# Reshaping a nanobody against XisI

The starting design is a 118-residue nanobody directed at XisI, a bacterial protein. All structures and binding outcomes here come from computation, not measurement.

Target sequence: MDKLKDYGKLIVNLLNRHAEMINRSRATDIETAAIFDDARNHYMLFRIGWRHKERVHTAILYLRIRNGKIWIEEDWTENGIAAELLEMGVPHQDIVLAFHHPSMRPLTQFAAA

Starting nanobody: QVQLVQSGGGLVQAGGSLRLSCAASVRISSINILGWYRQAPGKQRELVADIIGRNYTNYADSGKGRFTISRDNAKNTVYLQMNRLKPEDTAVYYCHALTYRPPGDHAWGQGTQVTVSS

Modelled complex:
């Protein structure tokens, strides 16, 4: 069984749960949309809307699967998605904090690449 | 810039306990990666324990079951409780903090000597 297919399913479930939770707790002027390209292993939550007169248009979570690992390209979740992945059984060595410059990545137990 | 100030440590007999403290200049939060490392003479610095996210803790085998990492957000401090100390635990202990959110920043504490006599 291919680990990449397992990670894709895990990520979709995780991101859908976050989107549902955020949408329940947010005003109707801001939507959290899940955007998945499962064929190319890109998974994103995007916030779209308005906060008063300010435009809200930004990624809050962006995960990729690269070389058998989960790359976290963007993470503005309250508790950090890396910890949730660990709690779900993803090993440190399969997680890359891609939003950190590569020189910082050896400073954690996560994979550098 | 994150600054970390350590306290605790010292000389203790085998079987004893010590509590190390590390106070941060910035708010510690559930998204920070906070850890304790140690370095014995002639050896590389190695992980002892870290906290990732709200409550995910990770312990090196050498101290698992004996050491406990914790934090007190009100005091902006991370702790390492070390029980049943062995002479092999003798090292300089360093706290490390890394801010999770981009662009990221990190710091090491100044180091605290722990000496465990037989």
């Amino acid at each position: 069984m291919d680990k990449l297919k397992d990670y894709g399913k895990l990520i979709v479930n995780l991101l859908n749960r976050h989107a549902e939770m955020i949408n329940r707790s947010r005003a109707t002027d801001i939507e959290t949309a899940a955007i998945f390209d499962d064929a190319r292993n890109h998974y994103m939550l995007f916030r779209i809307g308005w906060r008063h007169k300010e435009r809200v248009h930004t990624a809050i979570l962006y995960l990729r699967i690269r070389n058998g690992k989960i790359w976290i390209e963007e993470d503005w979740t309250e508790n950090g998605i890396a910890a949730e992945l660990l709690e779900m059984g993803v090993p440190h060595q399969d997680i890359v904090l891609a939003f950190h410059h590569p020189s910082m990545r050896p400073l954690t137990q996560f994979a550098a690449a | 810039q994150v600054q970390l100030v350590q306290s605790g440590g010292g000389l203790v007999q085998a079987g004893g306990s010590l509590r190390l403290s590390c106070a941060a200049s910035v708010r510690i939060s559930s998204i920070n990666i906070l850890g304790w490392y140690r370095q014995a003479p002639g050896k590389q610095r190695e992980l002892v324990a870290d906290i990732i996210g709200r409550n995910y803790t990770n312990y090196a085998d050498s101290g698992k079951g004996r050491f406990t990492i914790s934090r007190d957000n009100a005091k902006n401090t991370v702790y390492l409780q070390m029980n049943r100390l062995k002479p092999e635990d003798t090292a300089v202990y360093y706290c490390h903090a890394l801010t999770y959110r981009p662009p990221g920043d990190h710091a090491w504490g100044q180091g605290t000597q722990v000496t465990v006599s037989s």

Numbering runs sequentially along each chain, not by an antibody scheme. Residues belong to the nanobody unless identified as the target's.

CDR2 lies against the target helix carrying Ala83, Leu86 and Glu87. CDR3 stretches from target Asp75 and Trp76, across Leu97 and Phe99, to Met104 and Leu107. CDR1 touches target Asn79 and Phe110, and framework Leu47 meets target Gln109. Each variant is compared with the baseline, the best design so far.

## Gly53 to Ser, Arg101 to Gly

Gly53 in CDR2 grazes target Asn79 and Ala83. Arg101 in CDR3 rests on target Trp76 and hydrogen-bonds to the backbone of target Thr77. Does predicted binding go up, go down or stay flat?

Down, sharply, with no reliable pose. Glycine has no side chain to cover tryptophan, which may contribute.

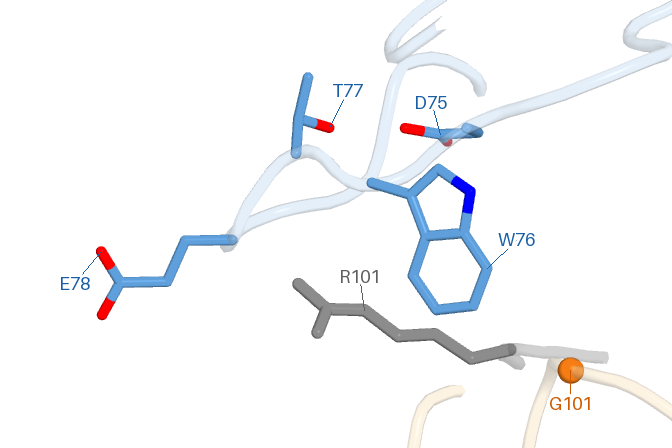
Arg101 to Gly near target Asp75, Trp76, Thr77 and Glu78, with the old side chain gray, the new one orange and target residues blue. Only one of the repeated predictions is pictured each time, with dashes for its possible hydrogen bonds; the text goes by what most predictions agree on, which may be fewer bonds.

## Ile31 to Thr, Tyr56 to Asn, Pro103 to Thr

Ile31 contacts target Asn79, Tyr56 covers target Leu86 and Glu87, and Pro103 brushes target His100 and Met104. Is this variant predicted to improve binding, or is it a liability?

It's a severe liability, and the model cannot place it with confidence. All three substitutions trade nonpolar surface for polar groups, plausibly a poor exchange beside target Leu86.

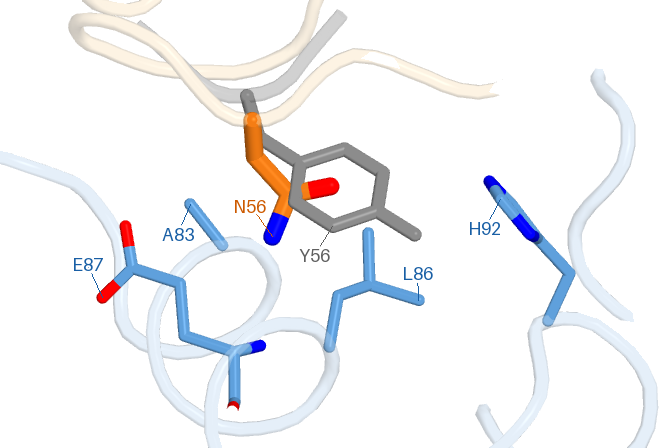
Tyr56 to Asn beside target Ala83, Leu86, Glu87 and His92.

## Arg101 to Met, Gly104 to Ser

Arg101 lies on target Trp76, while Gly104 skims target His100 and Met104. Is the predicted result a gain, a loss or neutral?

A large loss, without a dependable pose. Methionine is long but lacks the charged group that may suit the tryptophan ring and nearby backbone.

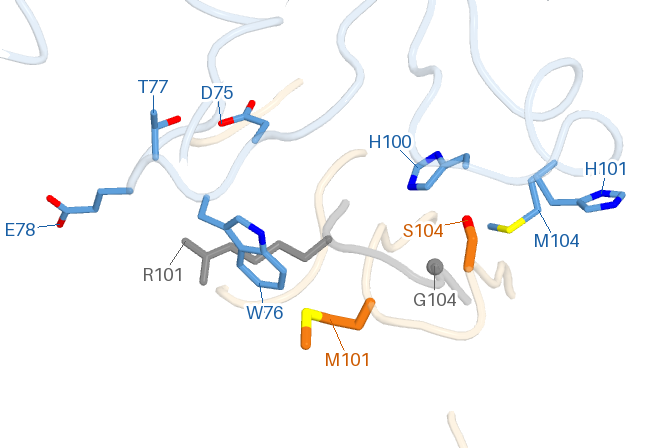
Arg101 to Met and Gly104 to Ser, laid onto the baseline pose near target Trp76, His100 and Met104.

## Ile33 to Met, Arg101 to Lys, Pro103 to Val

Ile33 contacts target Phe110, Arg101 meets target Trp76, and Pro103 lies at the interface's edge. Is predicted binding up, down or flat?

Far down, with docking uncertain. Lysine keeps the charge but lacks arginine's flat tip; either companion substitution could also be responsible.

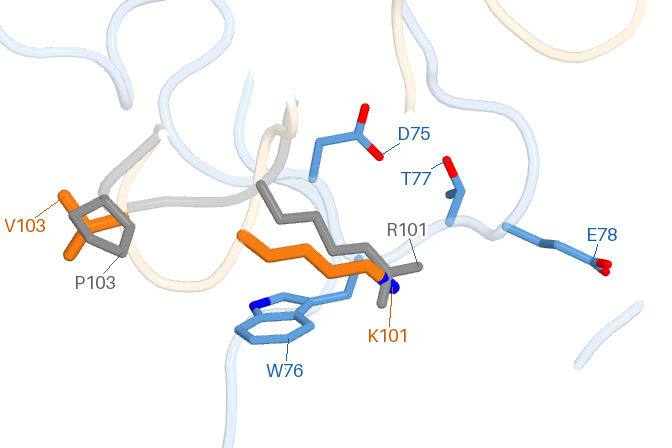
Arg101 to Lys and Pro103 to Val, with target Asp75 through Glu78.

## Thr99 to Pro, Tyr100 to Phe, Gly104 to Ala

Thr99's backbone hydrogen-bonds to target His100. Tyr100 sits among target Gly80, Ala82, Leu97 and Phe99, hydrogen-bonding to target Asp75, Ala82 and His100. Gly104 makes only glancing contact. Should these substitutions improve modelled binding, or prove a liability?

They improve it, and this becomes the baseline. Pro99 keeps the backbone bond, Ala104 remains peripheral, and Phe100 stays in the largely nonpolar pocket without tyrosine's hydrogen bonds. Tyr37 and His106 gain bonds to the target backbone at Leu107 and Met104, respectively. Proline and alanine may stiffen CDR3, though no substitution can be credited alone.

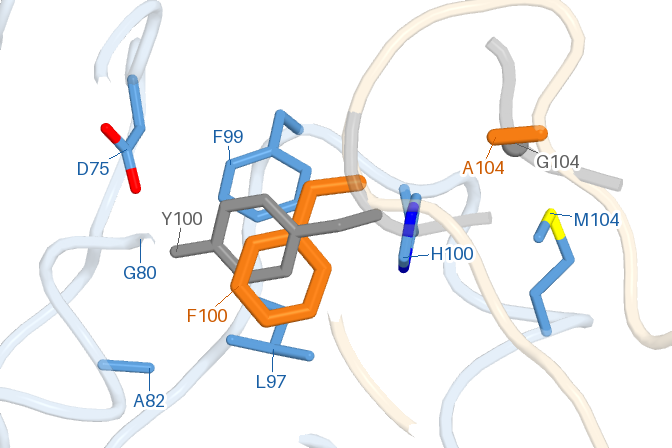
Tyr100 to Phe and Gly104 to Ala, with target Asp75, Ala82, Leu97, Phe99 and Met104.

## Tyr56 to Asn, Asn58 to Asp, Asp105 to Glu

Tyr56 now spans target Leu86, Glu87 and His92. Asn58 also contacts that histidine, and Asp105 grazes target Met104. Does the model call this a gain, a loss or neutral?

A heavy loss, with no trustworthy pose. Removing the ring probably uncovers the helix, and Asp58 adds negative charge near an already acidic spot.

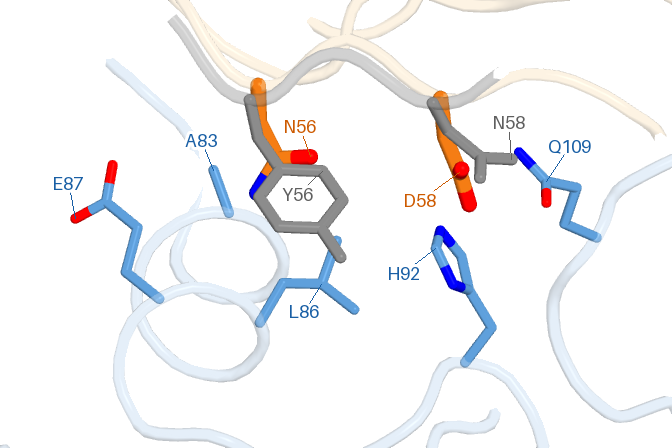
Tyr56 to Asn and Asn58 to Asp beside target Leu86, Glu87 and His92.

## Tyr56 to Phe, Phe100 to Ser

Tyr56 covers the target helix, and Phe100 nestles against target Gly80, Ala82, Leu97 and Phe99. Is expected binding up, down or flat?

Steeply down, and no convincing complex forms. Small, polar serine would leave the pocket empty, a likelier cause than the missing hydroxyl at 56.

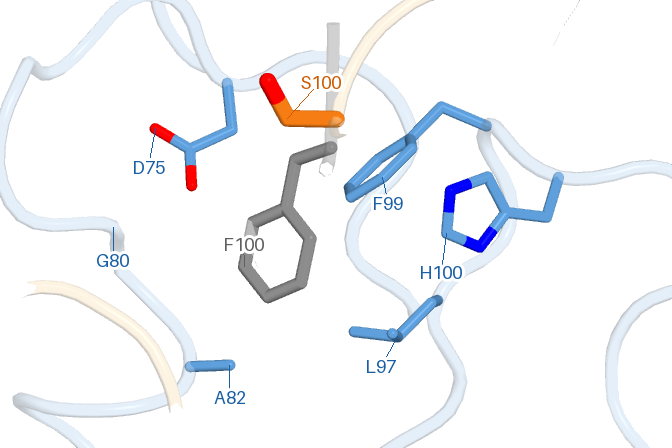
Phe100 to Ser among target Gly80, Ala82, Leu97 and Phe99.

## Arg54 to Asn, Tyr56 to Ile, Asn58 to Phe

Arg54's backbone hydrogen-bonds to target Asn79, while Tyr56 and Asn58 share target His92. Does rewriting CDR2 improve predicted binding, or is it a liability?

It's a major liability, leaving the pose unresolved. Moving the ring from 56 to 58 may spoil the fit along the helix.

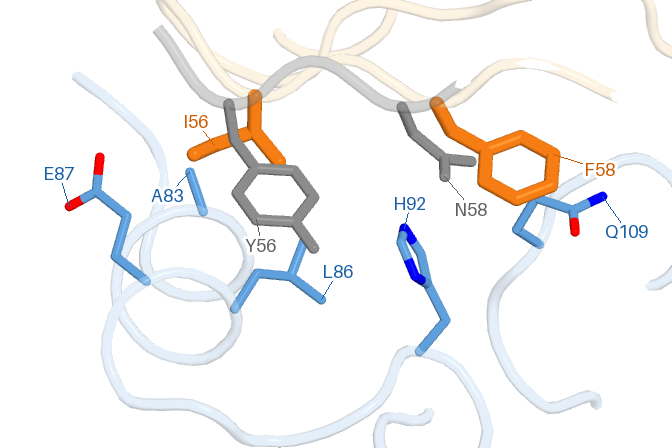
Tyr56 to Ile and Asn58 to Phe near target Leu86, Glu87, His92 and Gln109.

## Ile52 to Thr, Asn58 to Gly, Arg101 to Tyr

Ile52 touches target Ala83, Leu86, His92 and Phe110. Asn58 meets target His92, and Arg101 target Trp76. Is the computed outcome a gain, a loss or neutral?

A large loss, with no secure placement. Threonine brings a hydroxyl to a mostly hydrophobic patch, one possible cause among several.

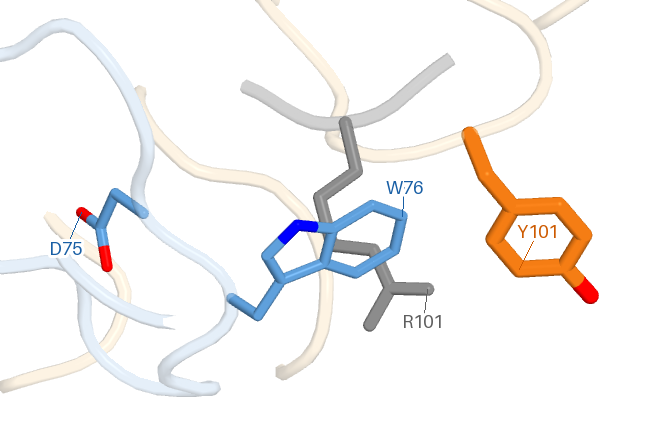
Arg101 to Tyr, laid onto the baseline pose beside target Asp75 and Trp76.

## Asn32 to His, Pro102 to Ser

Asn32 in CDR1 only brushes target Glu78, Asn79 and Gly80, and Pro102 has no lasting target contact. Does predicted binding move up, move down or stay flat?

Up, making this the baseline. His32 reaches target Leu97 and Phe99 and hydrogen-bonds to target His100, while Ser102 stays clear. Arg54 now pairs backbone to backbone with target Asn79, although Tyr37 and Asn58 lose contacts. Histidine's ring can both pack and hydrogen-bond, making it the likelier contributor, but serine could affect loop shape.

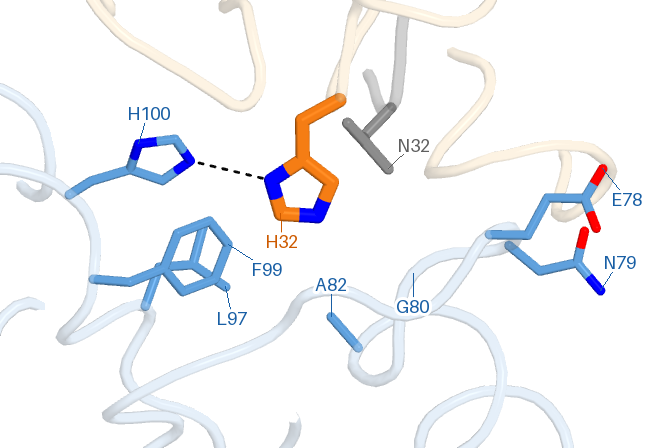
Asn32 to His with target Asn79, Leu97, Phe99 and His100.

## Ile52 to Phe, Arg54 to Lys, Phe100 to Tyr

Ile52 contacts target Ala83, Leu86 and Phe110. Arg54 holds target Asn79 through packing and hydrogen bonds, and Phe100 touches target Gly80 and Phe99. Is this predicted to improve binding, or to be a liability?

It's a serious liability. Tyr100 regains its bond to target Asp75, but Phe52 leaves target Leu86, Lys54 scarcely reaches target Asn79, and His32 loses target Leu97 and His100. One restored bond apparently cannot offset losses elsewhere.

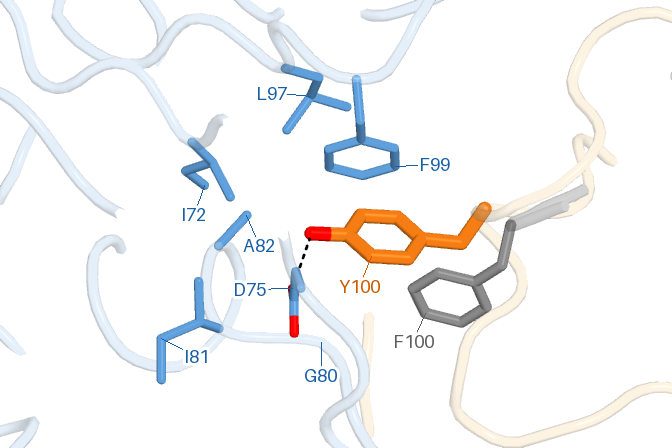
Phe100 to Tyr among target Asp75, Gly80, Ala82, Leu97 and Phe99.

## Pro99 to Thr, His106 to Met

Pro99 skims target His100. His106 rests on target Met104 and Leu107 and hydrogen-bonds to the former's backbone. Is the prediction gain, loss or neutral?

A steep loss, with no credible pose. Methionine's side chain cannot donate that bond, and threonine may loosen the loop.

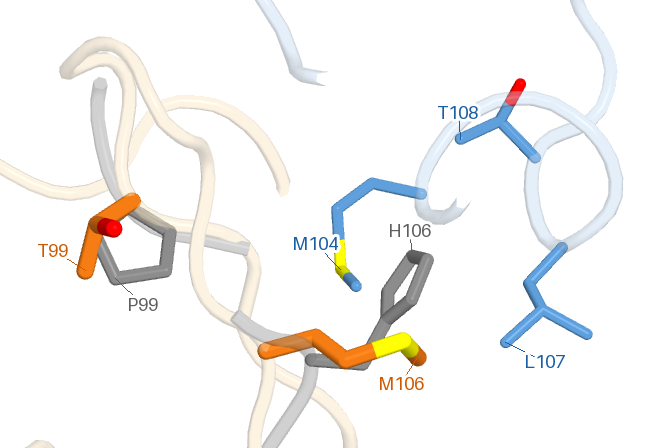
His106 to Met and Pro99 to Thr, laid onto the baseline pose near target Met104, Leu107 and Thr108.

## Leu98 to Gly, Phe100 to Ile

Leu98 leans on target His100, and Phe100 on target Gly80 and Phe99. Is modelled binding up, down or flat?

Far down, with the placement in doubt. Glycine removes a packing side chain, and branched isoleucine probably fits poorly where a flat ring lay.

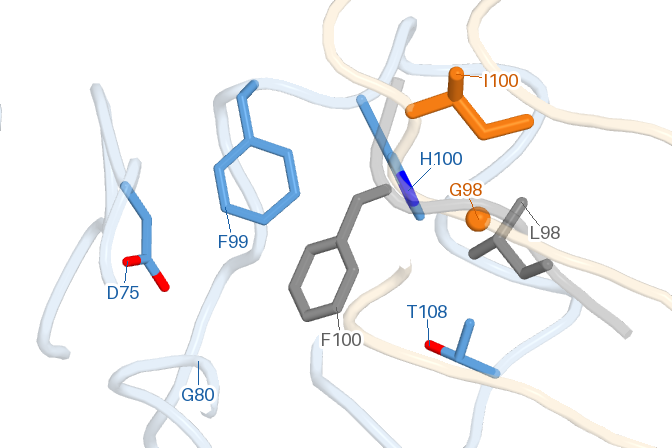
Phe100 to Ile and Leu98 to Gly near target Gly80, Phe99, His100 and Thr108.

## Leu98 to Ala, Ala104 to Gln

Leu98 contacts target His100, while Ala104 grazes it and target Met104. Do these substitutions improve expected binding, or are they a liability?

They're a large liability. Ala98 makes only faint contact and Gln104 nothing steady. Pro99 and Tyr37 gain bonds, but His32 loses target Phe99 and His100, and Arg54 its backbone pairing. Leucine's bulk may help position the neighboring loops.

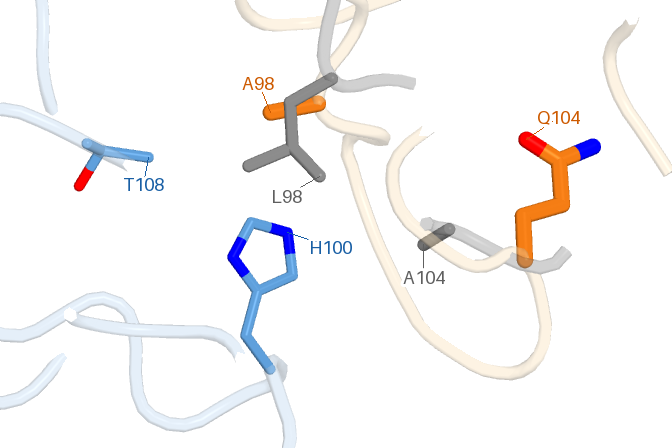
Leu98 to Ala and Ala104 to Gln, with target His100 and Thr108.

## Arg54 to Lys, Tyr56 to Val

Arg54 grips target Asn79, and Tyr56 spans target Ala83, Leu86 and Glu87. Is this a predicted gain, a loss or neutral?

A large loss. Lys54 finds no stable partner, and Val56 reaches only target Leu86. CDR2 seems to need more than a positive charge and a small hydrophobe.

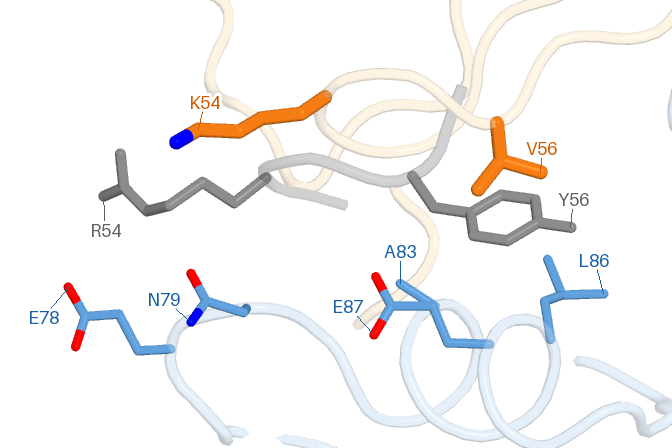
Tyr56 to Val and Arg54 to Lys beside target Asn79, Ala83, Leu86 and Glu87.

## Tyr56 to Leu, Phe100 to Leu, Arg101 to Lys

Tyr56 lies along the target helix and Phe100 occupies the pocket. Arg101 covers target Trp76 and hydrogen-bonds to target Asp75's backbone. Is computed binding up, down or flat?

Down, though less than in the other setbacks. Leu56 preserves the helix contacts, perhaps limiting the damage. Leu100 trades pocket packing for a backbone bond to target His100, Lys101 keeps its bond but leaves the tryptophan, and His32 loses its contacts.

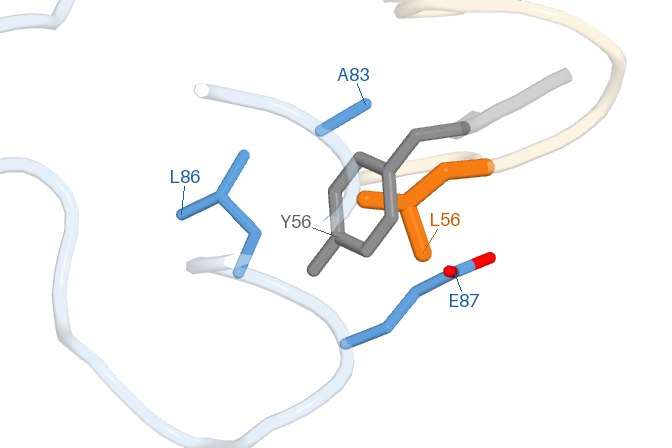
Tyr56 to Leu against target Ala83, Leu86 and Glu87.

## His32 to Phe, Leu98 to Ala, Asp105 to Thr

His32 touches target Leu97 and Phe99 and hydrogen-bonds to target His100, which Leu98 also contacts. Asp105 rests on target Met104. Does this improve predicted binding, or is it a liability?

It's a severe liability, yielding no reliable pose. Phenylalanine cannot make histidine's bond and alanine offers little packing, so target His100 may lose both partners.

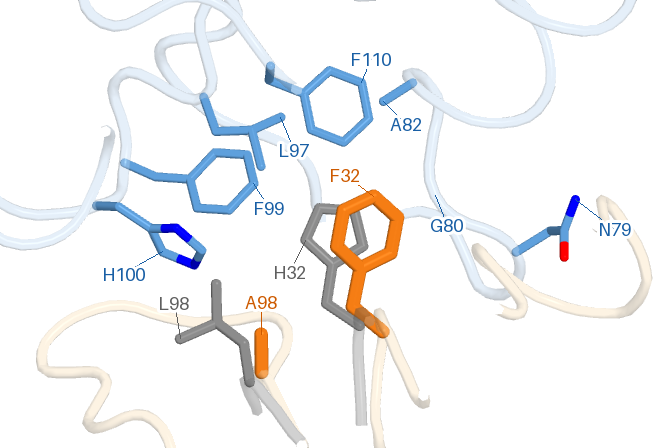
His32 to Phe and Leu98 to Ala near target Leu97, Phe99 and His100.

## Arg54 to Lys, Phe100 to Leu, Arg101 to Ser

Arg54 holds target Asn79, Phe100 meets target Gly80 and Phe99, and Arg101 engages target Asp75 and Trp76. Does the model indicate a gain, a loss or neither?

A large loss, and the nanobody shifts. Lys54 hardly contacts the target, Leu100 moves to target Glu78, and Ser101 touches target Trp76 without the hydrogen bond. His32 and Ile52 also lose contacts, suggesting the replaced residues together set the pose.

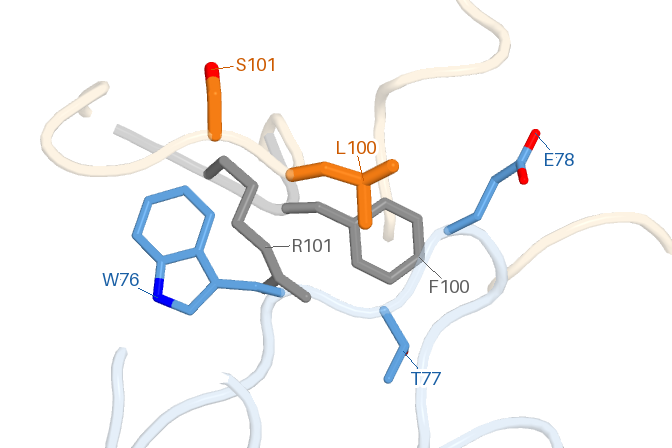
Phe100 to Leu and Arg101 to Ser near target Trp76, Thr77 and Glu78, with the baseline laid onto the new pose.

## What does XisI want from a binder?

The best design carries Asn32 to His, Thr99 to Pro, Tyr100 to Phe, Pro102 to Ser and Gly104 to Ala. It is predicted to bind far better than the start, with a confidently modelled interface.

Final nanobody: QVQLVQSGGGLVQAGGSLRLSCAASVRISSIHILGWYRQAPGKQRELVADIIGRNYTNYADSGKGRFTISRDNAKNTVYLQMNRLKPEDTAVYYCHALPFRSPADHAWGQGTQVTVSS

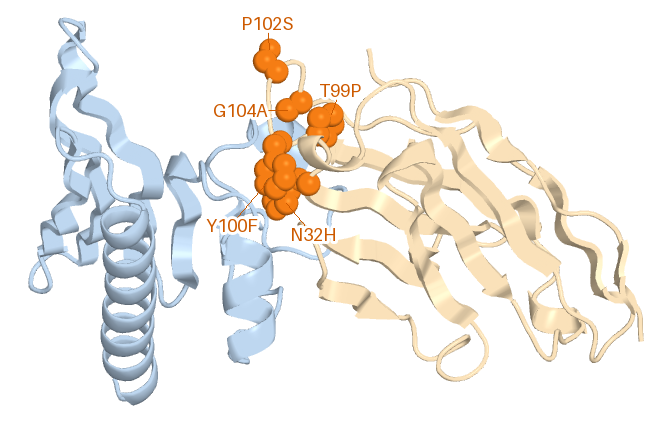
The final complex, with the target pale blue, the nanobody pale orange and side chains differing from the start as orange spheres.

Because substitutions always come in groups, individual preferences are inferences. The predictions favor an aromatic ring at 100, with phenylalanine in the best design, and a hydrogen-bonding ring at 32, both beside target Phe99. They favor Ile52 and a broad side chain such as Tyr56 on the helix around target Leu86, with arginines at 54 and 101 for target Asn79 and Trp76. Leu98 supplies bulk against target His100, and His106 packs and hydrogen-bonds at target Met104.

They disfavor shrinking the side chains at 56, 98 or 100, adding polarity over the helix, and treating lysine as a stand-in for arginine.